The target is an OmpH family outer membrane protein from Bacteroidota.

Target sequence: MKRLLTLRLLALGMLLPAIATHAQRIAFVDTKYILGKMPEYQGAQSELDRLSSQWQKEIDDRWETIRKLRDAFNAEAILLTDDMKASRREDIEKKEREARDLQKKRFGPDGDLFKKREELIQPIQDRIYQAIKEVAGTTYVAIFDIGGKGNNVLFASEKYDKSDSVLRKLGIRPDKEGEGGGGRGDEEEKPEQRPEDDGVKPHDDGGRNDRSGGGNTIKPPR

Starting binder sequence: SLILPQNATPEQQRQIMEAAVQQVADENEDPEETKRMAISVLRYFHEEMGVSDEEYEEYVARVLAA

Backbone model:
């Protein structure tokens, strides 16, 4: 009696989602791989590097000014009254606080660099999520992002990997091996012989340092 | 409707986990490889998605008994 009830509860549980049940399928994608193939991601990383370098230089220039003020004070101190020394120290300390505050503003948690990264990367992540939704259609109930995940045999199986399908939705040609090079494509040279120019636009693999090590794994909305 | 696993409710996580185990069972012919892959799915949900020890052990037992 309890075993029959258990079997009914299991079957009922499987029916409660009321999902029209084509084989409900899962897949995975590697969003680090996908990002690495997107030209706008490369551009966003370059802009972030440029801003980071610019802001570091601003901070370094402030510390250089502080160093010069300290050196001048040390050289002149014997000629200053106690009140003048106190005023000079206070000015130097104020500039030090301002430099530390600027560094926190630029590079601290939720600072300007973090906000700029969100601003530049969020639209790219949104494009990837849209492409993932299109690949999923009604076939997949879930798609896992394995970028930055641990090793798992299921996620290593290429038959569950839809990363190249996502790249095609983004208008990006996958790597020859990533596309399943056993496919029929002659991926060599054909584009230039038949450049009807309009029906098919081969996307170059941008190829530059598109790995952001430790960098952004794709962040889901929320 | 696509569910991103990290945003899933516990009920959605369970539904996704069950669907993934079923897919492995449907798409593989080798019974031992099927069990290994199914347990890998369950381990992922236990370790990464916060499925409880009790649920994990229950589902593993079901996989091994099949």
């Amino acid at each position: 009696m309890k075993r029959l009830l258990t079997l009914r509860l299991l079957a009922l549980g499987m029916l409660l989602p009321a999902i029209a049940t084509h084989a409900q399928r899962i897949a995975f994608v590697d969003t680090k791989y996908i990002l690495g193939k997107m030209p706008e991601y490369q551009g966003a990383q370059s802009e972030l590097d440029r801003l980071s370098s610019q802001w570091q230089k601003e901070i370094d220039d402030r510390w250089e000014t502080i160093r010069k003020l300290r050196d001048a004070f040390n050289a002149e101190a014997i000629l200053l009254t106690d009140d003048m020394k106190a005023s000079r120290r206070e000015d130097i300390e104020k500039k030090e606080r301002e430099a530390r505050d600027l560094q926190k503003k630029r590079f601290g948690p939720d600072g300007d660099l973090f906000k700029k990264r969100e601003e530049l990367i969020q639209p790219i992540q949104d494009r990837i999520y849209q492409a993932i939704k299109e690949v999923a259609g009604t076939t997949y109930v879930a798609i896992f992002d394995i970028g930055g995940k641990g090793n798992n045999v299921l996620f290593a199986s290429e038959k569950y990997d839809k990363s190249d399908s996502v790249l095609r939705k983004l208008g990006i040609r996958p790597d020859k091996e990533g596309e399943g090079g056993g496919g029929r494509g002659d991926e060599e040279e054909k584009p230039e012989q038949r450049p009807e120019d309009d029906g098919v636009k081969p996307h170059d693999d941008g190829g530059r340092n598109d790995r952001s090590g430790g960098g952004n794994t794709i962040k889901p909305p929320r | 409707s696509l569910i991103l696993p990290q945003n899933a409710t516990p009920e959605q996580q369970r539904q996704i986990m069950e669907a993934a185990v079923q897919q492995v069972a449907d798409e593989n012919e080798d019974p031992e490889e099927t069990k290994r892959m199914a347990i890998s799915v369950l381990r992922y949900f236990h370790e990464e998605m916060g499925v409880s020890d009790e649920e994990y052990e229950e589902y593993v037992a079901r996989v091994l008994a099949a």

All structures and binding outcomes described here are computed predictions, not experimental measurements.

The first mutant carries L2->Y in the binder's N-terminal loop. The starting design cannot be placed reliably on the target, so the contacts of L2 are unknown. The mutant comes out ahead in the prediction and becomes the incumbent, the design on which further swaps are made. Y2 lies against target A136, V141, A142 and I143 and hydrogen-bonds to the I143 backbone. Tyrosine probably anchors the loop by combining a broad nonpolar face with a polar tip.

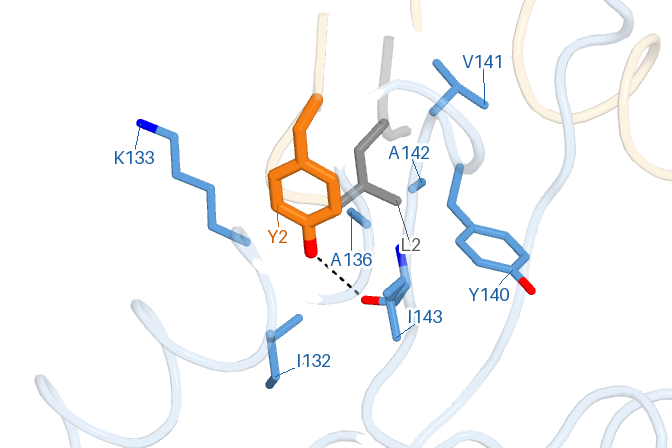
Binder swap L2->Y, with the old side chain in gray, the new one in orange, and target residues including A136, V141, A142 and I143 in blue. Throughout, dashed lines are the polar contacts of just the one model drawn; some don't hold up in repeat predictions, and the text doesn't count them.

In the same loop, L4->D replaces a leucine that has no persistent target contact. The prediction puts this mutant ahead, and the swap is kept. D4 also lacks a steady partner in this model, but binder Y2, P5 and E18 gain contacts with target K133, A142 and M14, respectively. The benefit may be indirect, with aspartate helping the loop settle.

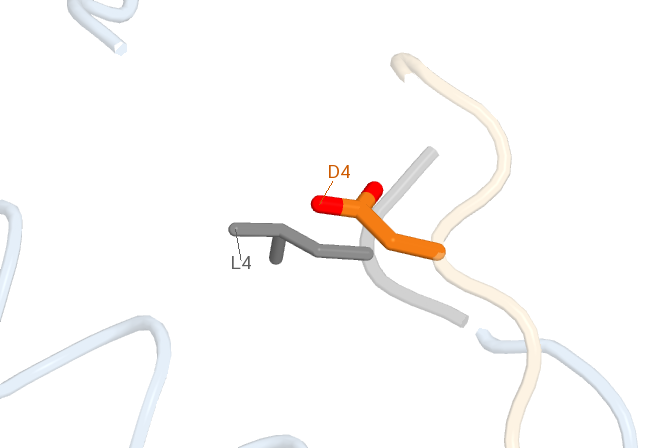
Binder swap L4->D, with no target residue near enough to draw.

R62->K alters a helix 3 residue that only grazes target G13 and M14. The mutant comes out level with the incumbent and is not retained. K62 rests against target L10, but exchanging one long cationic side chain for another seems to matter little here.

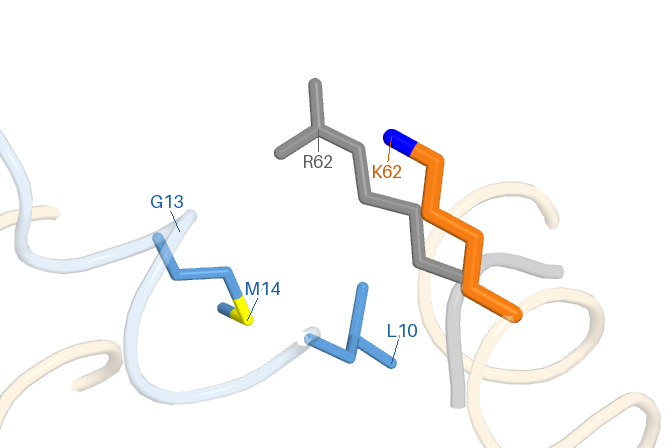
Binder swap R62->K beside target L10, G13 and M14.

Binder I16, in helix 1, sits against target A142 and F144. With I16->D, the design falls far behind in the prediction and no longer has a dependable pose. The likely cause is that a short, charged side chain gives up hydrophobic packing and is costly to bury against alanine and phenylalanine.

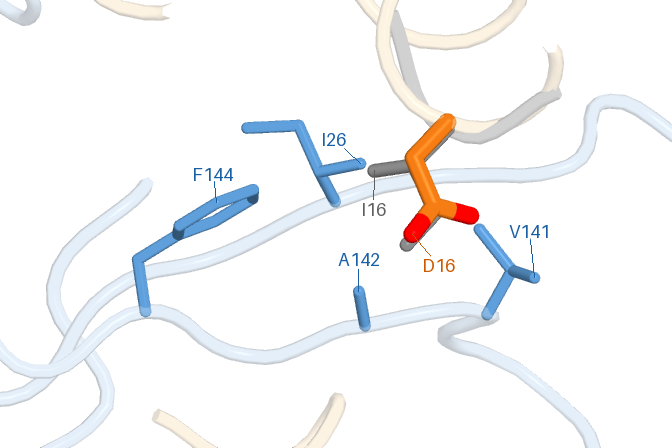
Binder swap I16->D, laid onto the earlier design's pose, with target I26, V141, A142 and F144.

Further along helix 1, Q23->Y replaces a glutamine that contacts target R25 and hydrogen-bonds to the backbone of target I26. This mutant comes out far behind, and its position on the target is uncertain. A bulky, rigid ring probably cannot reproduce the hydrogen bond of the flexible amide.

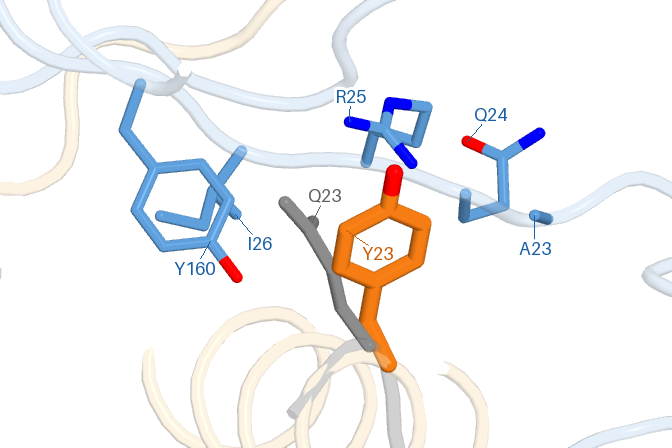
Binder swap Q23->Y, laid onto the earlier design's pose, near target Q24, R25, I26 and Y160.

Q23->H puts a smaller polar ring in place of the same glutamine, which touches target R25 and the I26 backbone. The prediction leaves it far behind the incumbent, again without a reliable pose. Histidine can form hydrogen bonds, so the two swaps together suggest that glutamine's reach and geometry matter more than polarity alone.

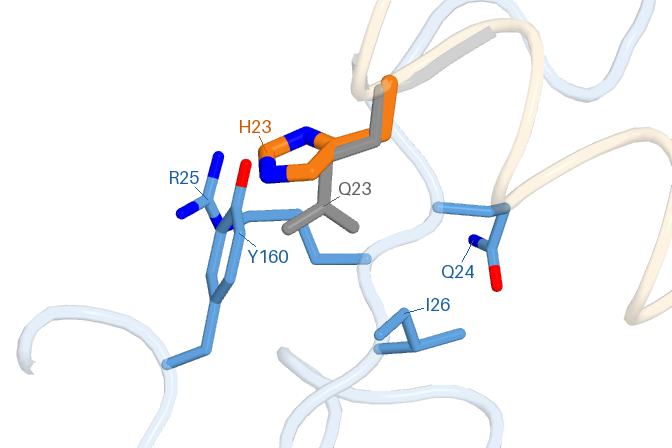
Binder swap Q23->H, laid onto the earlier design's pose, near target Q24, R25, I26 and Y160.

E29->Q removes the charge from a residue in the loop after helix 1 that has no regular target partner. The result is a predicted tie, and E29 stays. Q29 makes no lasting contact either, while the pose shifts and binder E18 leaves target M14, a contact that appears dispensable.

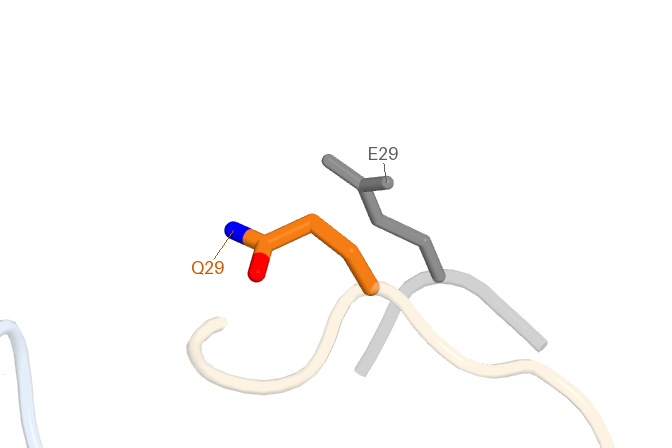
Binder swap E29->Q, with no target residue within drawing range.

Near the end of helix 3, A65->V enlarges a residue that does not consistently touch the target. The mutant comes out neither ahead nor behind and is set aside. V65 remains unengaged. Binder Q22 and A25 pick up target A11 and L7, respectively, showing that added contacts need not improve predicted binding.

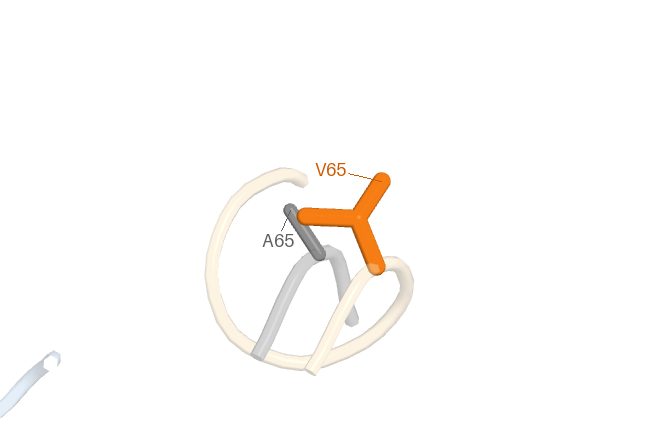
Binder swap A65->V, with no target residue close enough to show.

P5->L changes the N-terminal loop proline that rests on target A142 and F144. In the prediction this design lands far behind, and no trustworthy pose emerges. Leucine is also hydrophobic, so the loss probably reflects proline's compact shape or its restraint of the backbone.

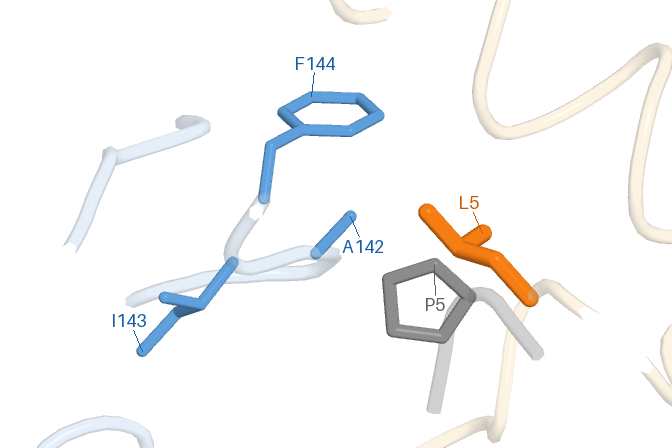
Binder swap P5->L with target A142, I143 and F144.

In helix 1, V24->F replaces a valine that just brushes target Y160. The mutant comes out far ahead in the prediction and becomes the incumbent, carrying Y2 and D4 with it. F24 itself has no steady target contact, but the pose shifts. Binder P5 gains target I143, binder Q15 gains target V141, and binder E29 forms a salt bridge with target K159. Meanwhile, binder E18, A20 and M49 lose target M14, I26 and F144, respectively. The ring may change how the binder's helices pack and meet the target, although the contacts alone do not explain so large a gain.

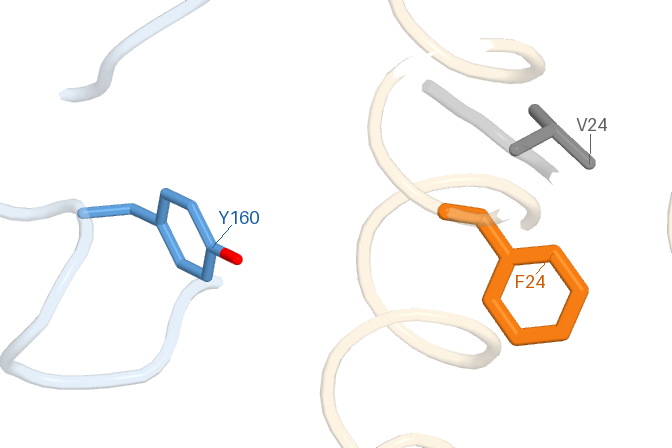
Binder swap V24->F with target Y160.

Binder P5 now touches target A142, I143 and F144, and P5->W puts a large aromatic group in its place. This mutant trails the new incumbent by a wide margin and cannot be positioned with confidence. As with leucine, extra hydrophobic surface seems a poor substitute for the small, constrained ring.

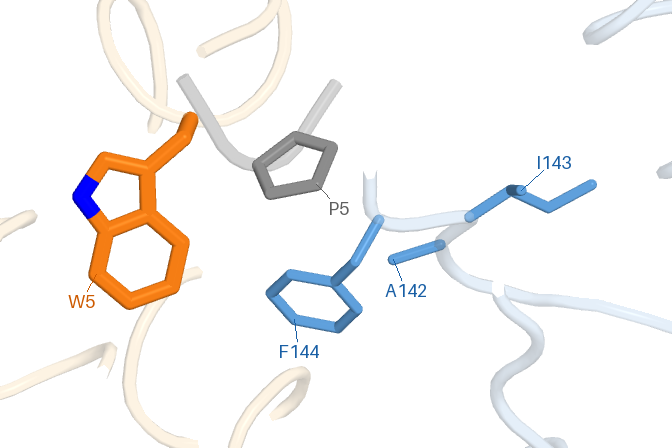
Binder swap P5->W, laid onto the earlier design's pose, with target A142, I143 and F144.

E27->D shortens a binder loop residue that forms a salt bridge with target K159 and a hydrogen bond with target Y160. The two designs come out about even, so E27 remains. D27 preserves both interactions, suggesting that the site accommodates either length of acidic side chain.

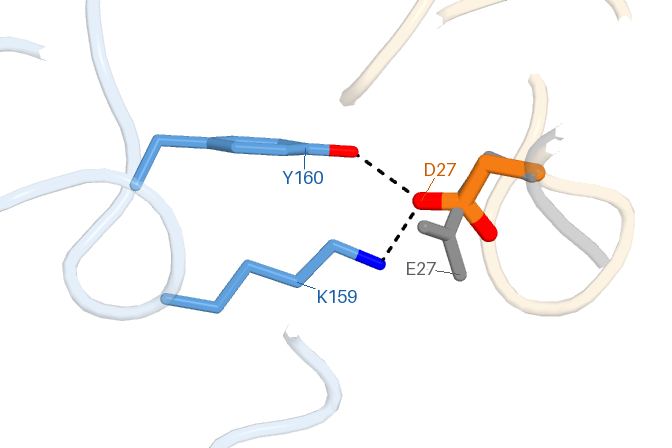
Binder swap E27->D, with the old binder laid onto the new pose, beside target K159 and Y160.

In the N-terminal loop, Q6->T replaces a glutamine with no stable target contact. The prediction is essentially unchanged, and the incumbent stands. T6 finds no steady partner, and binder P5 loses target I143, apparently at little cost.

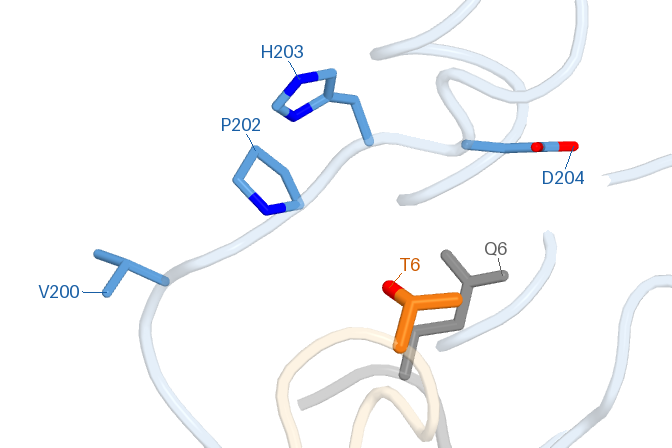
Binder swap Q6->T with target V200, P202, H203 and D204.

Q6->K introduces a positive charge in place of that same unengaged glutamine. It comes out level and is not carried forward. K6 makes no sustained contact, and the salt bridge between binder E29 and target K159 disappears. Neither that bridge nor the side chain at position 6 seems decisive.

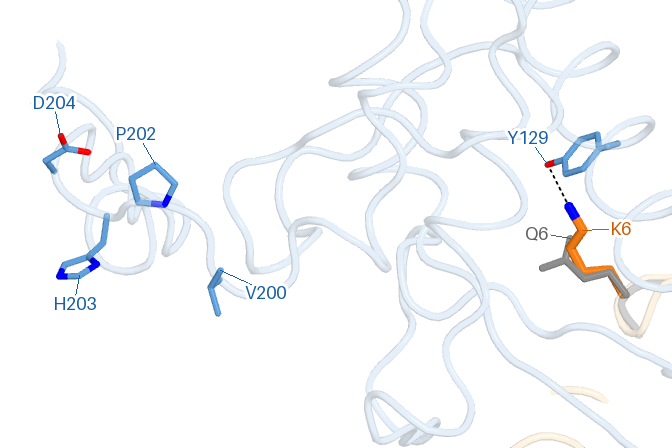
Binder swap Q6->K with target Y129, V200, P202, H203 and D204.

P5->M substitutes a flexible, unbranched side chain for the proline lying on target A142, I143 and F144. The mutant comes out behind in the prediction. M5 still reaches target A142 and F144, and binder M37 gains target F155. However, binder Y2 loses both its contact with target V141 and its hydrogen bond to the I143 backbone, and binder D4 loses the contact it makes with target Y129 in the incumbent. Methionine may fit more easily than leucine or tryptophan, but all three results suggest that proline holds the neighboring loop residues in place.

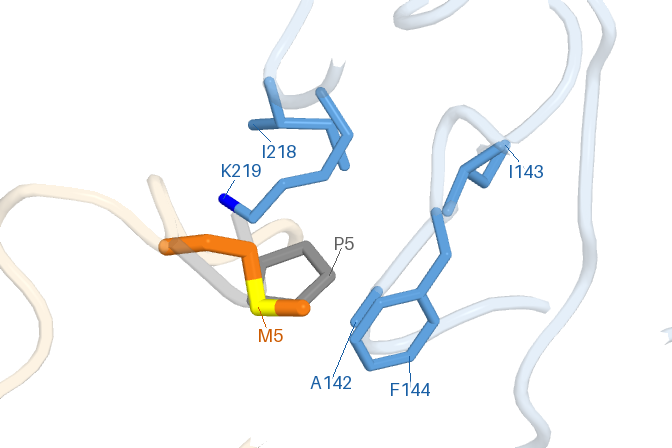
Binder swap P5->M with target A142, I143, F144, I218 and K219.

E27->I removes the carboxylate that pairs with target K159 and hydrogen-bonds to target Y160. The prediction places this mutant alongside the incumbent, which is retained. I27 only skims Y160. Binder F24 now meets target I26 and Y160, and binder M37 meets target F155, while binder Q15 loses target V141 and binder M37 and V41 lose target I26. Either the polar interactions contribute little or the rearranged packing compensates for them.

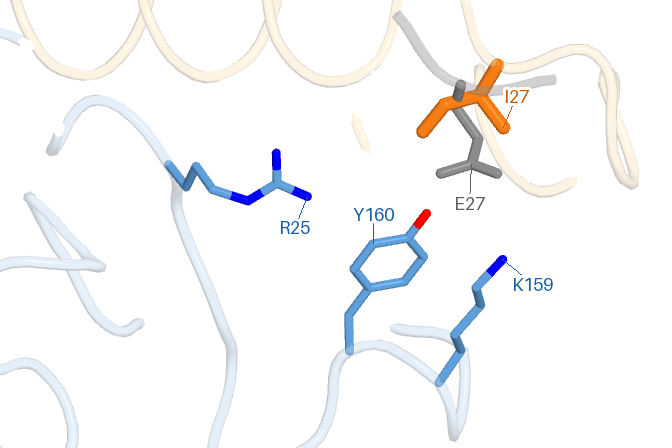
Binder swap E27->I with target R25, K159 and Y160.

At the binder's N terminus, S1->M replaces a serine in marginal contact with target V141. Neither design comes out ahead, and S1 is kept. M1 touches V141 just as lightly, and binder E29 loses its salt bridge to target K159. A mobile chain end may gain little from a larger hydrophobic group.

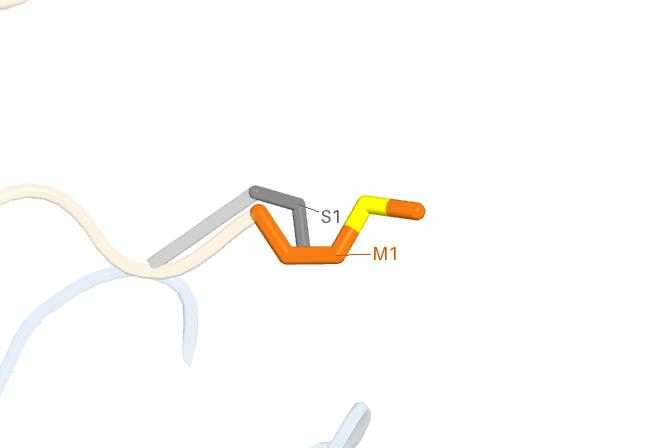
Binder swap S1->M, with the old binder laid onto the new pose and no target residue near enough to draw.

The best design overall combines L2->Y, L4->D and V24->F. It comes out far ahead of the start in the prediction, and its interface is modelled with confidence.

Final binder sequence: SYIDPQNATPEQQRQIMEAAVQQFADENEDPEETKRMAISVLRYFHEEMGVSDEEYEEYVARVLAA

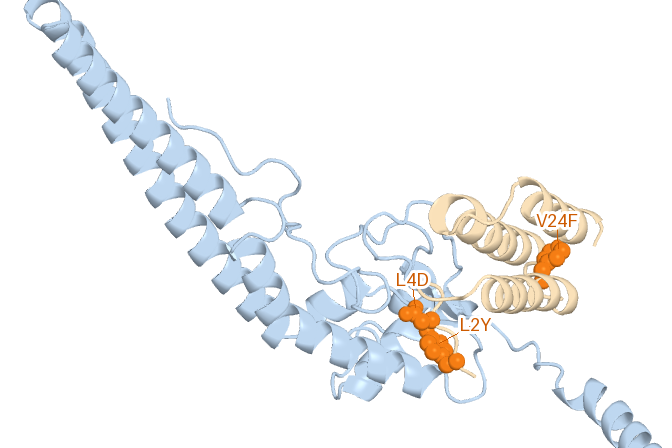
The whole final complex, with the target in pale blue, the binder in pale orange, and side chains that differ from the start as orange spheres.

The predictions favor a binder that covers the hydrophobic target segment from V141 to F144 and hydrogen-bonds to exposed target backbone. In the binder's N-terminal loop, this means tyrosine at position 2, bonded to target I143, a backbone pairing between binder I3 and target V141, and proline at position 5. In helix 1, it means a hydrophobic residue at position 16 against target A142 and F144, and glutamine at position 23 reaching the backbone of target I26. Aspartate at binder position 4 and phenylalanine at 24 are also favored, probably through indirect effects. Binder M37, S40, V41, Y44 and F45 in helix 2 together cover target I26, F28, F144, L154 and F155, although no swap tests this largely nonpolar face.

The predictions disfavor aspartate at binder position 16, aromatic rings at 23 and larger hydrophobic residues in place of P5. They are largely indifferent to the swaps tried at binder positions 1, 6, 27, 29, 62 and 65, and appear to depend more on close packing and backbone hydrogen bonds than on either salt bridge to target K159.